Mutating a minibinder against peptide chain release factor N(5)-glutamine methyltransferase

The target was peptide chain release factor N(5)-glutamine methyltransferase, or possibly one domain of it.

Target sequence: MRINVVLSQNSMRFGWSTNSVTIQSLFVATRGALNASMISDSDIEAEVLIRHVLDMDRAQYFASLTDTVSLRDSETLQQFVALRLGGEPLSYITGTKEFYGLEIAVNHNVLIPRQETELVVDLALDYIGNRLNRGSRPVEDVADVCTGSGAIGVAVAVNCDSVKIVASDIDSSAIEVAEHNFNAHGVADKALMVKSDLMKKSPGPYDLILCNPPYIPTAMLTTLAIEVQNEPVVALDGGVDGLGVFRRLIIQSKSALRTSGAIIVELMPEQMEAALGFARNNFPGADVERIEDLAGNPRALTVYQEA

Starting binder: MTEVERKLEELQDKIDDLEEESEDVVDNADFDDPEDKAEAMRKVQGIALKILPYSFEQFRTIHLSQ

A model of the two together, with the target as the first chain:
Amino acid sequence: MRINVVLSQNSMRFGWSTNSVTIQSLFVATRGALNASMISDSDIEAEVLIRHVLDMDRAQYFASLTDTVSLRDSETLQQFVALRLGGEPLSYITGTKEFYGLEIAVNHNVLIPRQETELVVDLALDYIGNRLNRGSRPVEDVADVCTGSGAIGVAVAVNCDSVKIVASDIDSSAIEVAEHNFNAHGVADKALMVKSDLMKKSPGPYDLILCNPPYIPTAMLTTLAIEVQNEPVVALDGGVDGLGVFRRLIIQSKSALRTSGAIIVELMPEQMEAALGFARNNFPGADVERIEDLAGNPRALTVYQEA
Amino acid sequence: MTEVERKLEELQDKIDDLEEESEDVVDNADFDDPEDKAEAMRKVQGIALKILPYSFEQFRTIHLSQ
Repeated sequence: MRINVVLSQNSMRFGWSTNSVTIQSLFVATRGALNASMISDSDIEAEVLIRHVLDMDRAQYFASLTDTVSLRDSETLQQFVALRLGGEPLSYITGTKEFYGLEIAVNHNVLIPRQETELVVDLALDYIGNRLNRGSRPVEDVADVCTGSGAIGVAVAVNCDSVKIVASDIDSSAIEVAEHNFNAHGVADKALMVKSDLMKKSPGPYDLILCNPPYIPTAMLTTLAIEVQNEPVVALDGGVDGLGVFRRLIIQSKSALRTSGAIIVELMPEQMEAALGFARNNFPGADVERIEDLAGNPRALTVYQEA
Repeated sequence: MTEVERKLEELQDKIDDLEEESEDVVDNADFDDPEDKAEAMRKVQGIALKILPYSFEQFRTIHLSQ
């Protein structure tokens, strides 16, 4: 797609050859290349890539659209756009993802935080607030299981002063990323990093267990978008039906969860009925519900247990 | 028309041809068929990778002309 040519193609086509390369002209070209590859958010991704190359926040970027860009910066942008077109996830190129209003560092060792995962944080903070308002024993001990980048645990810790987070992951490289993120957001003093198969090395007890487990059925891994296939398989693969890790989490939670406590787990919409049945069988008498996201899709399973 | 302007126009014509090719791939694909969708996506990705160097050669041409 043409920079400035779409709007002024006939009047400016031959007169722009001596004009400076501006941020706006790079945006139009970058968006065009991304759009030609069917990247649906090409406007947003072009802005993000350019701001990354130029080390600008959004306010600086939009104030500077007519500023000239050096040849070196233009060439750096070309390299990043080529990576993106080759299937590299945007957030691995920039090294960060915004999650719950926080900038979360990521690399190839962790799942890139998803917007739908923010529901887990909302439900966690709601549960913490409700327990405090009822005058019950406050939520103090929180597990962030399969922590990945630490996104869930960091978001909860930033928004709640009284909790201690045990962030666990089976992958030591993910633990390093999570530890970095707890430090970067000033909440490291609230957190303990544990390398563990779920909660085996961190058995609790907990007031609140949070998890975004790997839940993709193994056979579906090869049908994912190319950029998702570049994320770690261990963070995606939930076994044959996608519920293998979830079932092990629920079994371990029987001893790890306090008699008054909660479990909040993200799942695929298609898995929700089977997951509800399994959770109800293992927590008889608990309030086990599915929770929908704002678009009305089943997204989280909650187990609320009262002594 | 200057030599720089001729080069920029030549590059733009190549970009325009590739964009039309990409649009034709999308228009002729059955996105309800998973195999047809996957092939179309591979084709448009390949076309976008061809467009990119022409776009940045335009920028290089402008930079070197100053």

All structures and binding outcomes here were predicted by computation, and none was measured.

The first trial was V26R, in the binder's first helix, where Val26 only grazed the target's Met38. Following V26R, the complex showed greatly improved predicted binding. Arg26 lay against Met38 and hydrogen bonded to the backbone of target Asn35. Arginine probably suited the spot because its long aliphatic stem could cover the methionine while its polar tip reached the backbone. The mutation was carried forward.

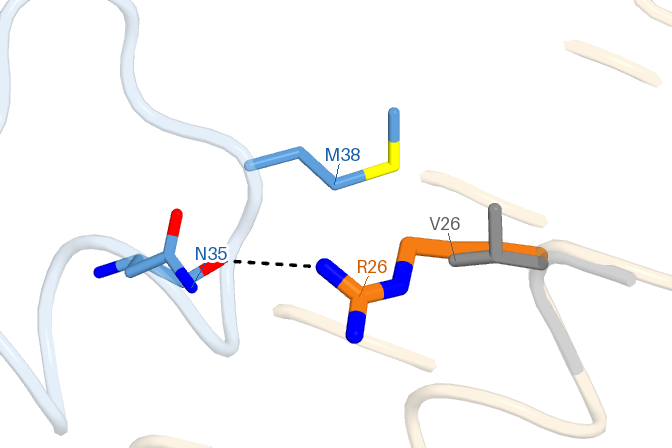
V26R beside target Asn35 and Met38, with the old side chain in gray, the new one in orange and target residues in blue. Throughout, dashed lines are the polar contacts of just the one model drawn; some don't hold up in repeat predictions, and the text doesn't count them.

Next came L49W, in the second helix, where the binder's Leu49 rested on target Leu85. According to the prediction, L49W made the binder much worse at holding the target than the best design so far. The variant could not be placed reliably, so its contacts were unknown. The large, rigid indole may have needed more room than the site offered. Leu49 stayed.

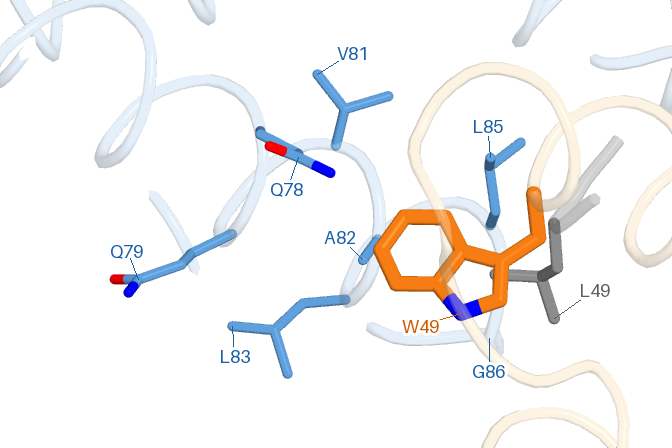
L49W laid onto the earlier design's pose, with target residues including Ala82, Leu85 and Gly86.

Q58L replaced a second-helix glutamine that made only glancing contact with target Trp16. For the binder carrying Q58L, the modelled association was strongly disfavored relative to the best design so far. No dependable binding geometry emerged, and the faint original contact did not explain so large a loss. Gln58 was retained.

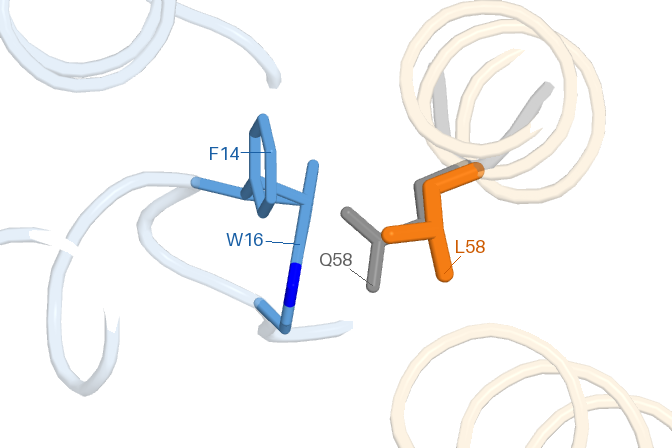
Q58L with target Phe14 and Trp16.

V44A shortened a second-helix valine that sat against target Ser37 and Met38. After this mutation, the complex showed improved computed binding. Ala44 kept both contacts, and others appeared elsewhere: binder Gln12, Ser22 and Phe56 gained packing against target Arg13, Ala36 and Leu26, respectively. The smaller side chain may have let both helices settle more snugly. The binder with V26R+V44A became the best design so far.

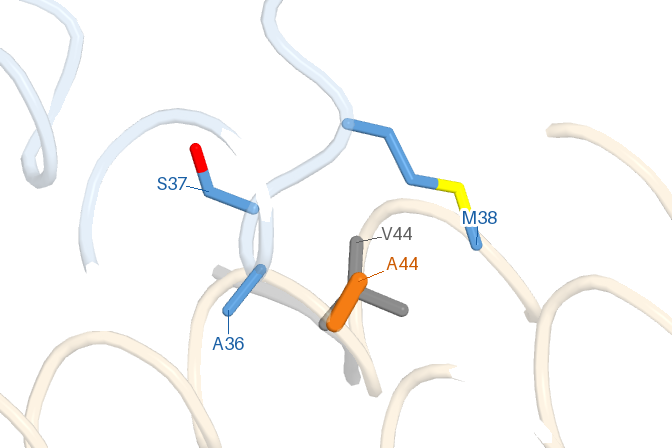
V44A with target Ala36, Ser37 and Met38.

L49F put a phenyl ring in place of the binder leucine that touched target Leu85. The prediction left this binder about as good at holding the target as the best design so far. Phe49 reached target Ala82 and Gly86 as well as Leu85. A single ring apparently fitted where tryptophan had not, but the wider contact brought no clear benefit, and the mutation was not kept.

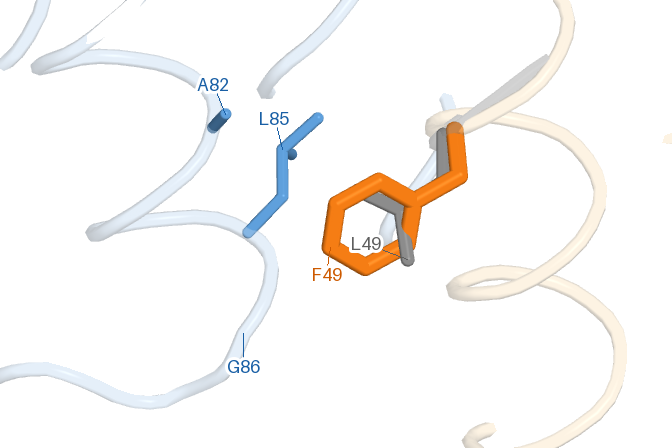
L49F with target Ala82, Leu85 and Gly86.

Q66N trimmed the binder's C-terminal residue, which lay beyond the second helix and brushed target Asn19. With Q66N, the predicted association was on par with the best design so far. Asn66 touched Asn19 just as lightly, while binder Glu9 lost its packing against target Arg13. Exchanging one amide for another probably mattered little at the fringe of the interface. Gln66 remained.

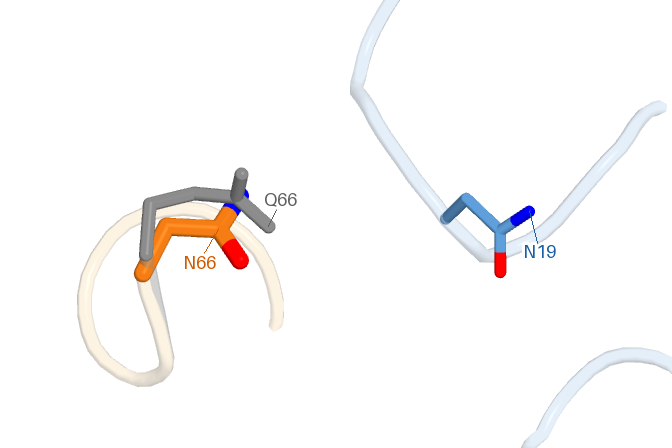
Q66N with target Asn19.

R26L replaced the first-helix arginine that bonded to the backbone of target Asn35 and covered Met38. Following R26L, the complex showed severely impaired predicted binding. The leucine still touched Met38, but the hydrogen bond was gone and the binder shifted. Its Leu8 came away from target Phe14 and Thr18, and its Glu9 stopped packing against target Arg13. Taken with the original valine, this suggested that nonpolar contact alone was insufficient here and that the hydrogen bond helped position the helix. Arg26 was kept.

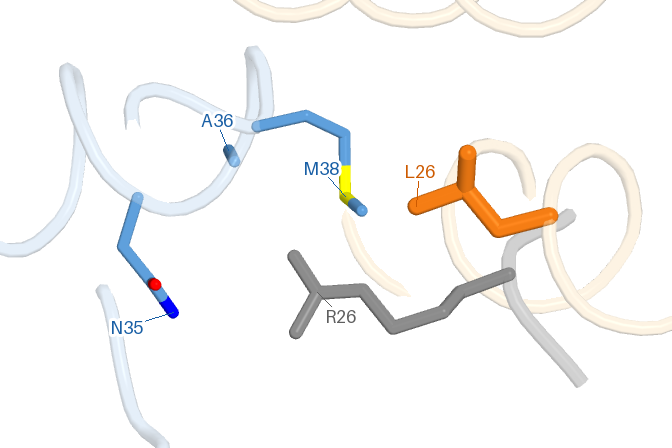
R26L with target Asn35, Ala36 and Met38.

A48V enlarged a second-helix alanine nestled among target Ala36, Ser37 and Leu85. In the prediction, A48V made the binder far worse at holding the target than the best design so far. There was no trustworthy arrangement of the complex to inspect. Crowding was a likely cause, since valine adds two methyl groups close to the backbone, where they cannot easily swing aside. The mutation was dropped.

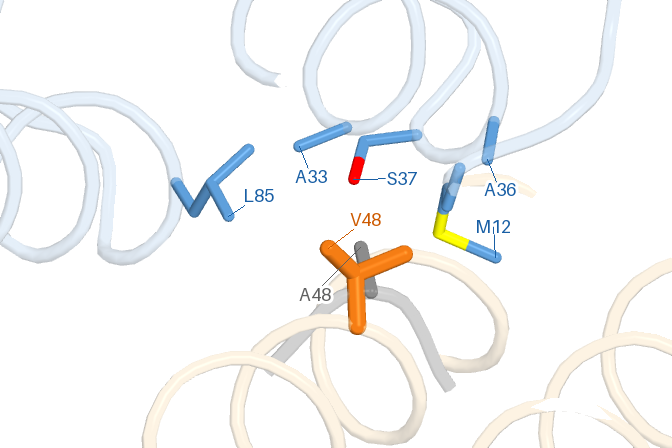
A48V with target Met12, Ala33, Ala36, Ser37 and Leu85.

A44Y introduced an aromatic ring where the binder's Ala44 met target Ser37 and Met38. For this variant, the computed association was disfavored relative to the best design so far. Tyr44 touched the same two residues, but its neighbors suffered. Binder Ser22 lost its packing against target Ala36, Arg26 its hydrogen bond to target Asn35, and Phe31 its contact with target Met38. The ring seemingly held them away from that stretch of the target. Ala44 stayed.

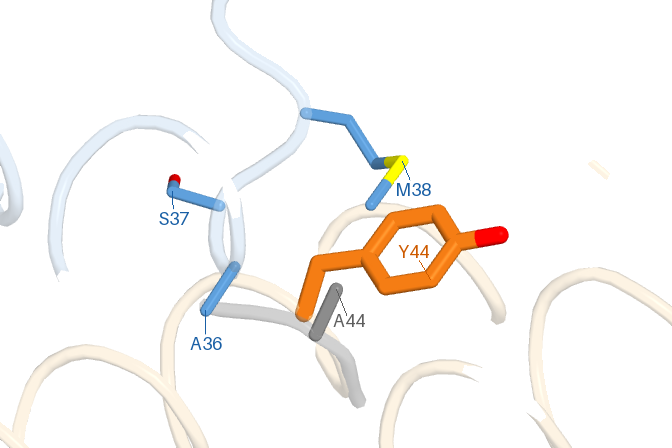
A44Y with target Ala36, Ser37 and Met38.

Q58S shortened the binder's Gln58, which in the best design so far leaned on target Trp16. Following Q58S, predicted binding was essentially unchanged. Ser58 made no consistent contact with the target, so the glutamine's contact appeared dispensable. The earlier loss with leucine therefore probably came from something leucine introduced, perhaps nonpolar bulk at a site better suited to a polar group. Serine was not adopted.

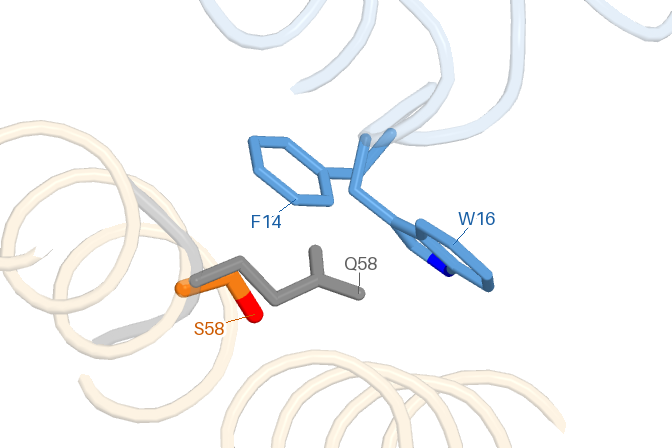
Q58S with target Phe14 and Trp16.

F31A removed the ring of Phe31, which reached from the loop between the binder's helices to target Met38. According to the prediction, F31A made the binder worse at holding the target than the best design so far. Ala31 had no lasting target contact. Farther off, binder Glu9 lost packing against target Arg13, and binder Gln12 against both Arg13 and Phe14. Aromatic rings pair well with methionine, and this pairing may have steadied the whole first helix. Phe31 was retained.

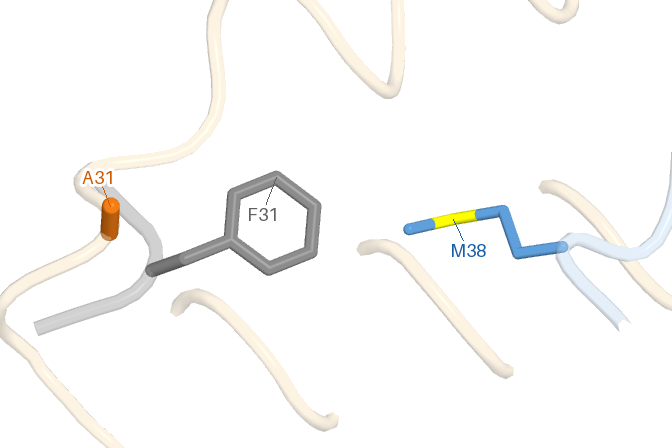
F31A with target Met38.

L49V put a shorter branched side chain where binder Leu49 lay against target Leu85. With L49V, the computed association roughly matched that of the best design so far. Val49 only skimmed Leu85, which suggested that close packing from this position was not essential. Leucine was left in place.

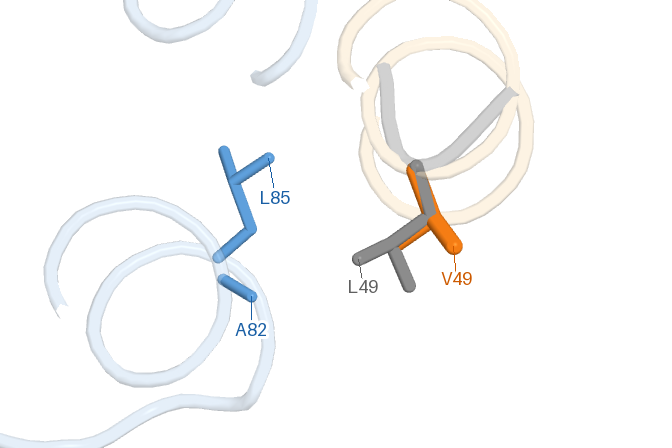
L49V with target Ala82 and Leu85.

D13R reversed the charge of the binder's Asp13, a first-helix residue that formed a salt bridge with the target's Arg13. After D13R, modelled binding was about level with the best design so far. The new arginine found no stable partner on the target, and packing was lost between binder Gln12 and target Arg13, and between binder Phe59 and target Trp16. Nearby acidic residues on the binder, Glu9 and Asp16, may have made this one salt bridge expendable. Asp13 stayed.

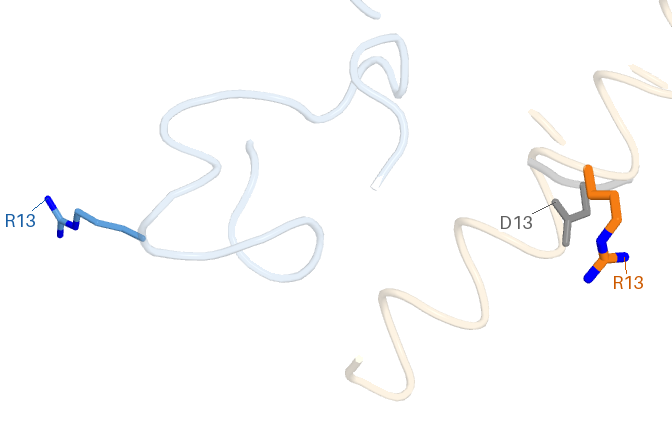
The binder's D13R with the target's Arg13.

A44M placed a long, flexible side chain where the binder's Ala44 contacted target Ser37 and Met38. The mutation was predicted to make the binder much worse at holding the target than the best design so far. Met44 touched only Met38. Binder Arg60 gained contact with target Leu71, but Leu8 parted from target Phe14 and Thr18, and Glu9 lost its packing against target Arg13. Extra bulk at this position again seemed to disturb how the binder sat, although size alone did not explain why methionine fared worse than tyrosine. The mutation was discarded.

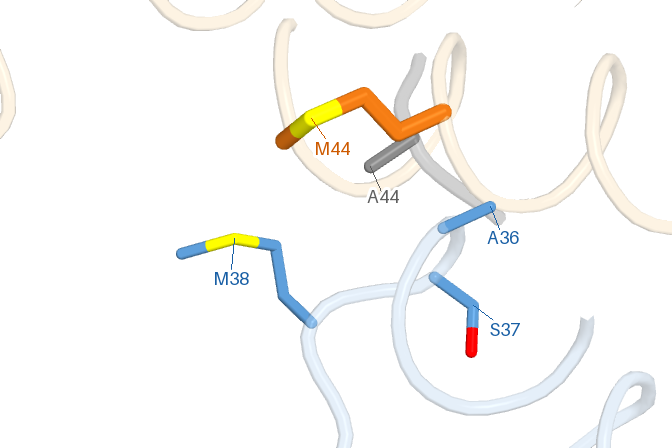
A44M with target Ala36, Ser37 and Met38.

The best design overall carried V26R+V44A. Its interface was modelled with confidence, and its predicted binding was far better than the starting binder's.

Final binder: MTEVERKLEELQDKIDDLEEESEDVRDNADFDDPEDKAEAMRKAQGIALKILPYSFEQFRTIHLSQ

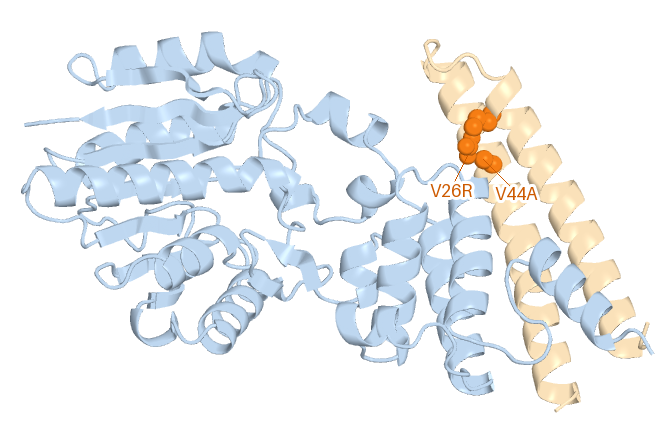
The whole final complex, with the target in pale blue, the binder in pale orange and the side chains of V26R+V44A as orange spheres.

The predictions favored a binder that fitted closely around the target's stretch from Asn35 to Met38. That meant arginine at binder position 26 to reach the target backbone, phenylalanine at 31 against Met38, and alanine at both 44 and 48. Binder Leu52, Phe56, Phe59, Ile62 and His63 supplied a broad, mostly nonpolar face, though their roles were never tested by mutation. Acidic residues at 9, 13 and 16 paired with target Arg13, with the one at 13 proving replaceable.

There was latitude at binder position 49 for leucine, phenylalanine or valine, at 58 for glutamine or serine, and at 66 for either amide. The predictions argued against larger side chains at 44 or 48, valine or leucine at 26, removing the ring at 31, tryptophan at 49 and leucine at 58.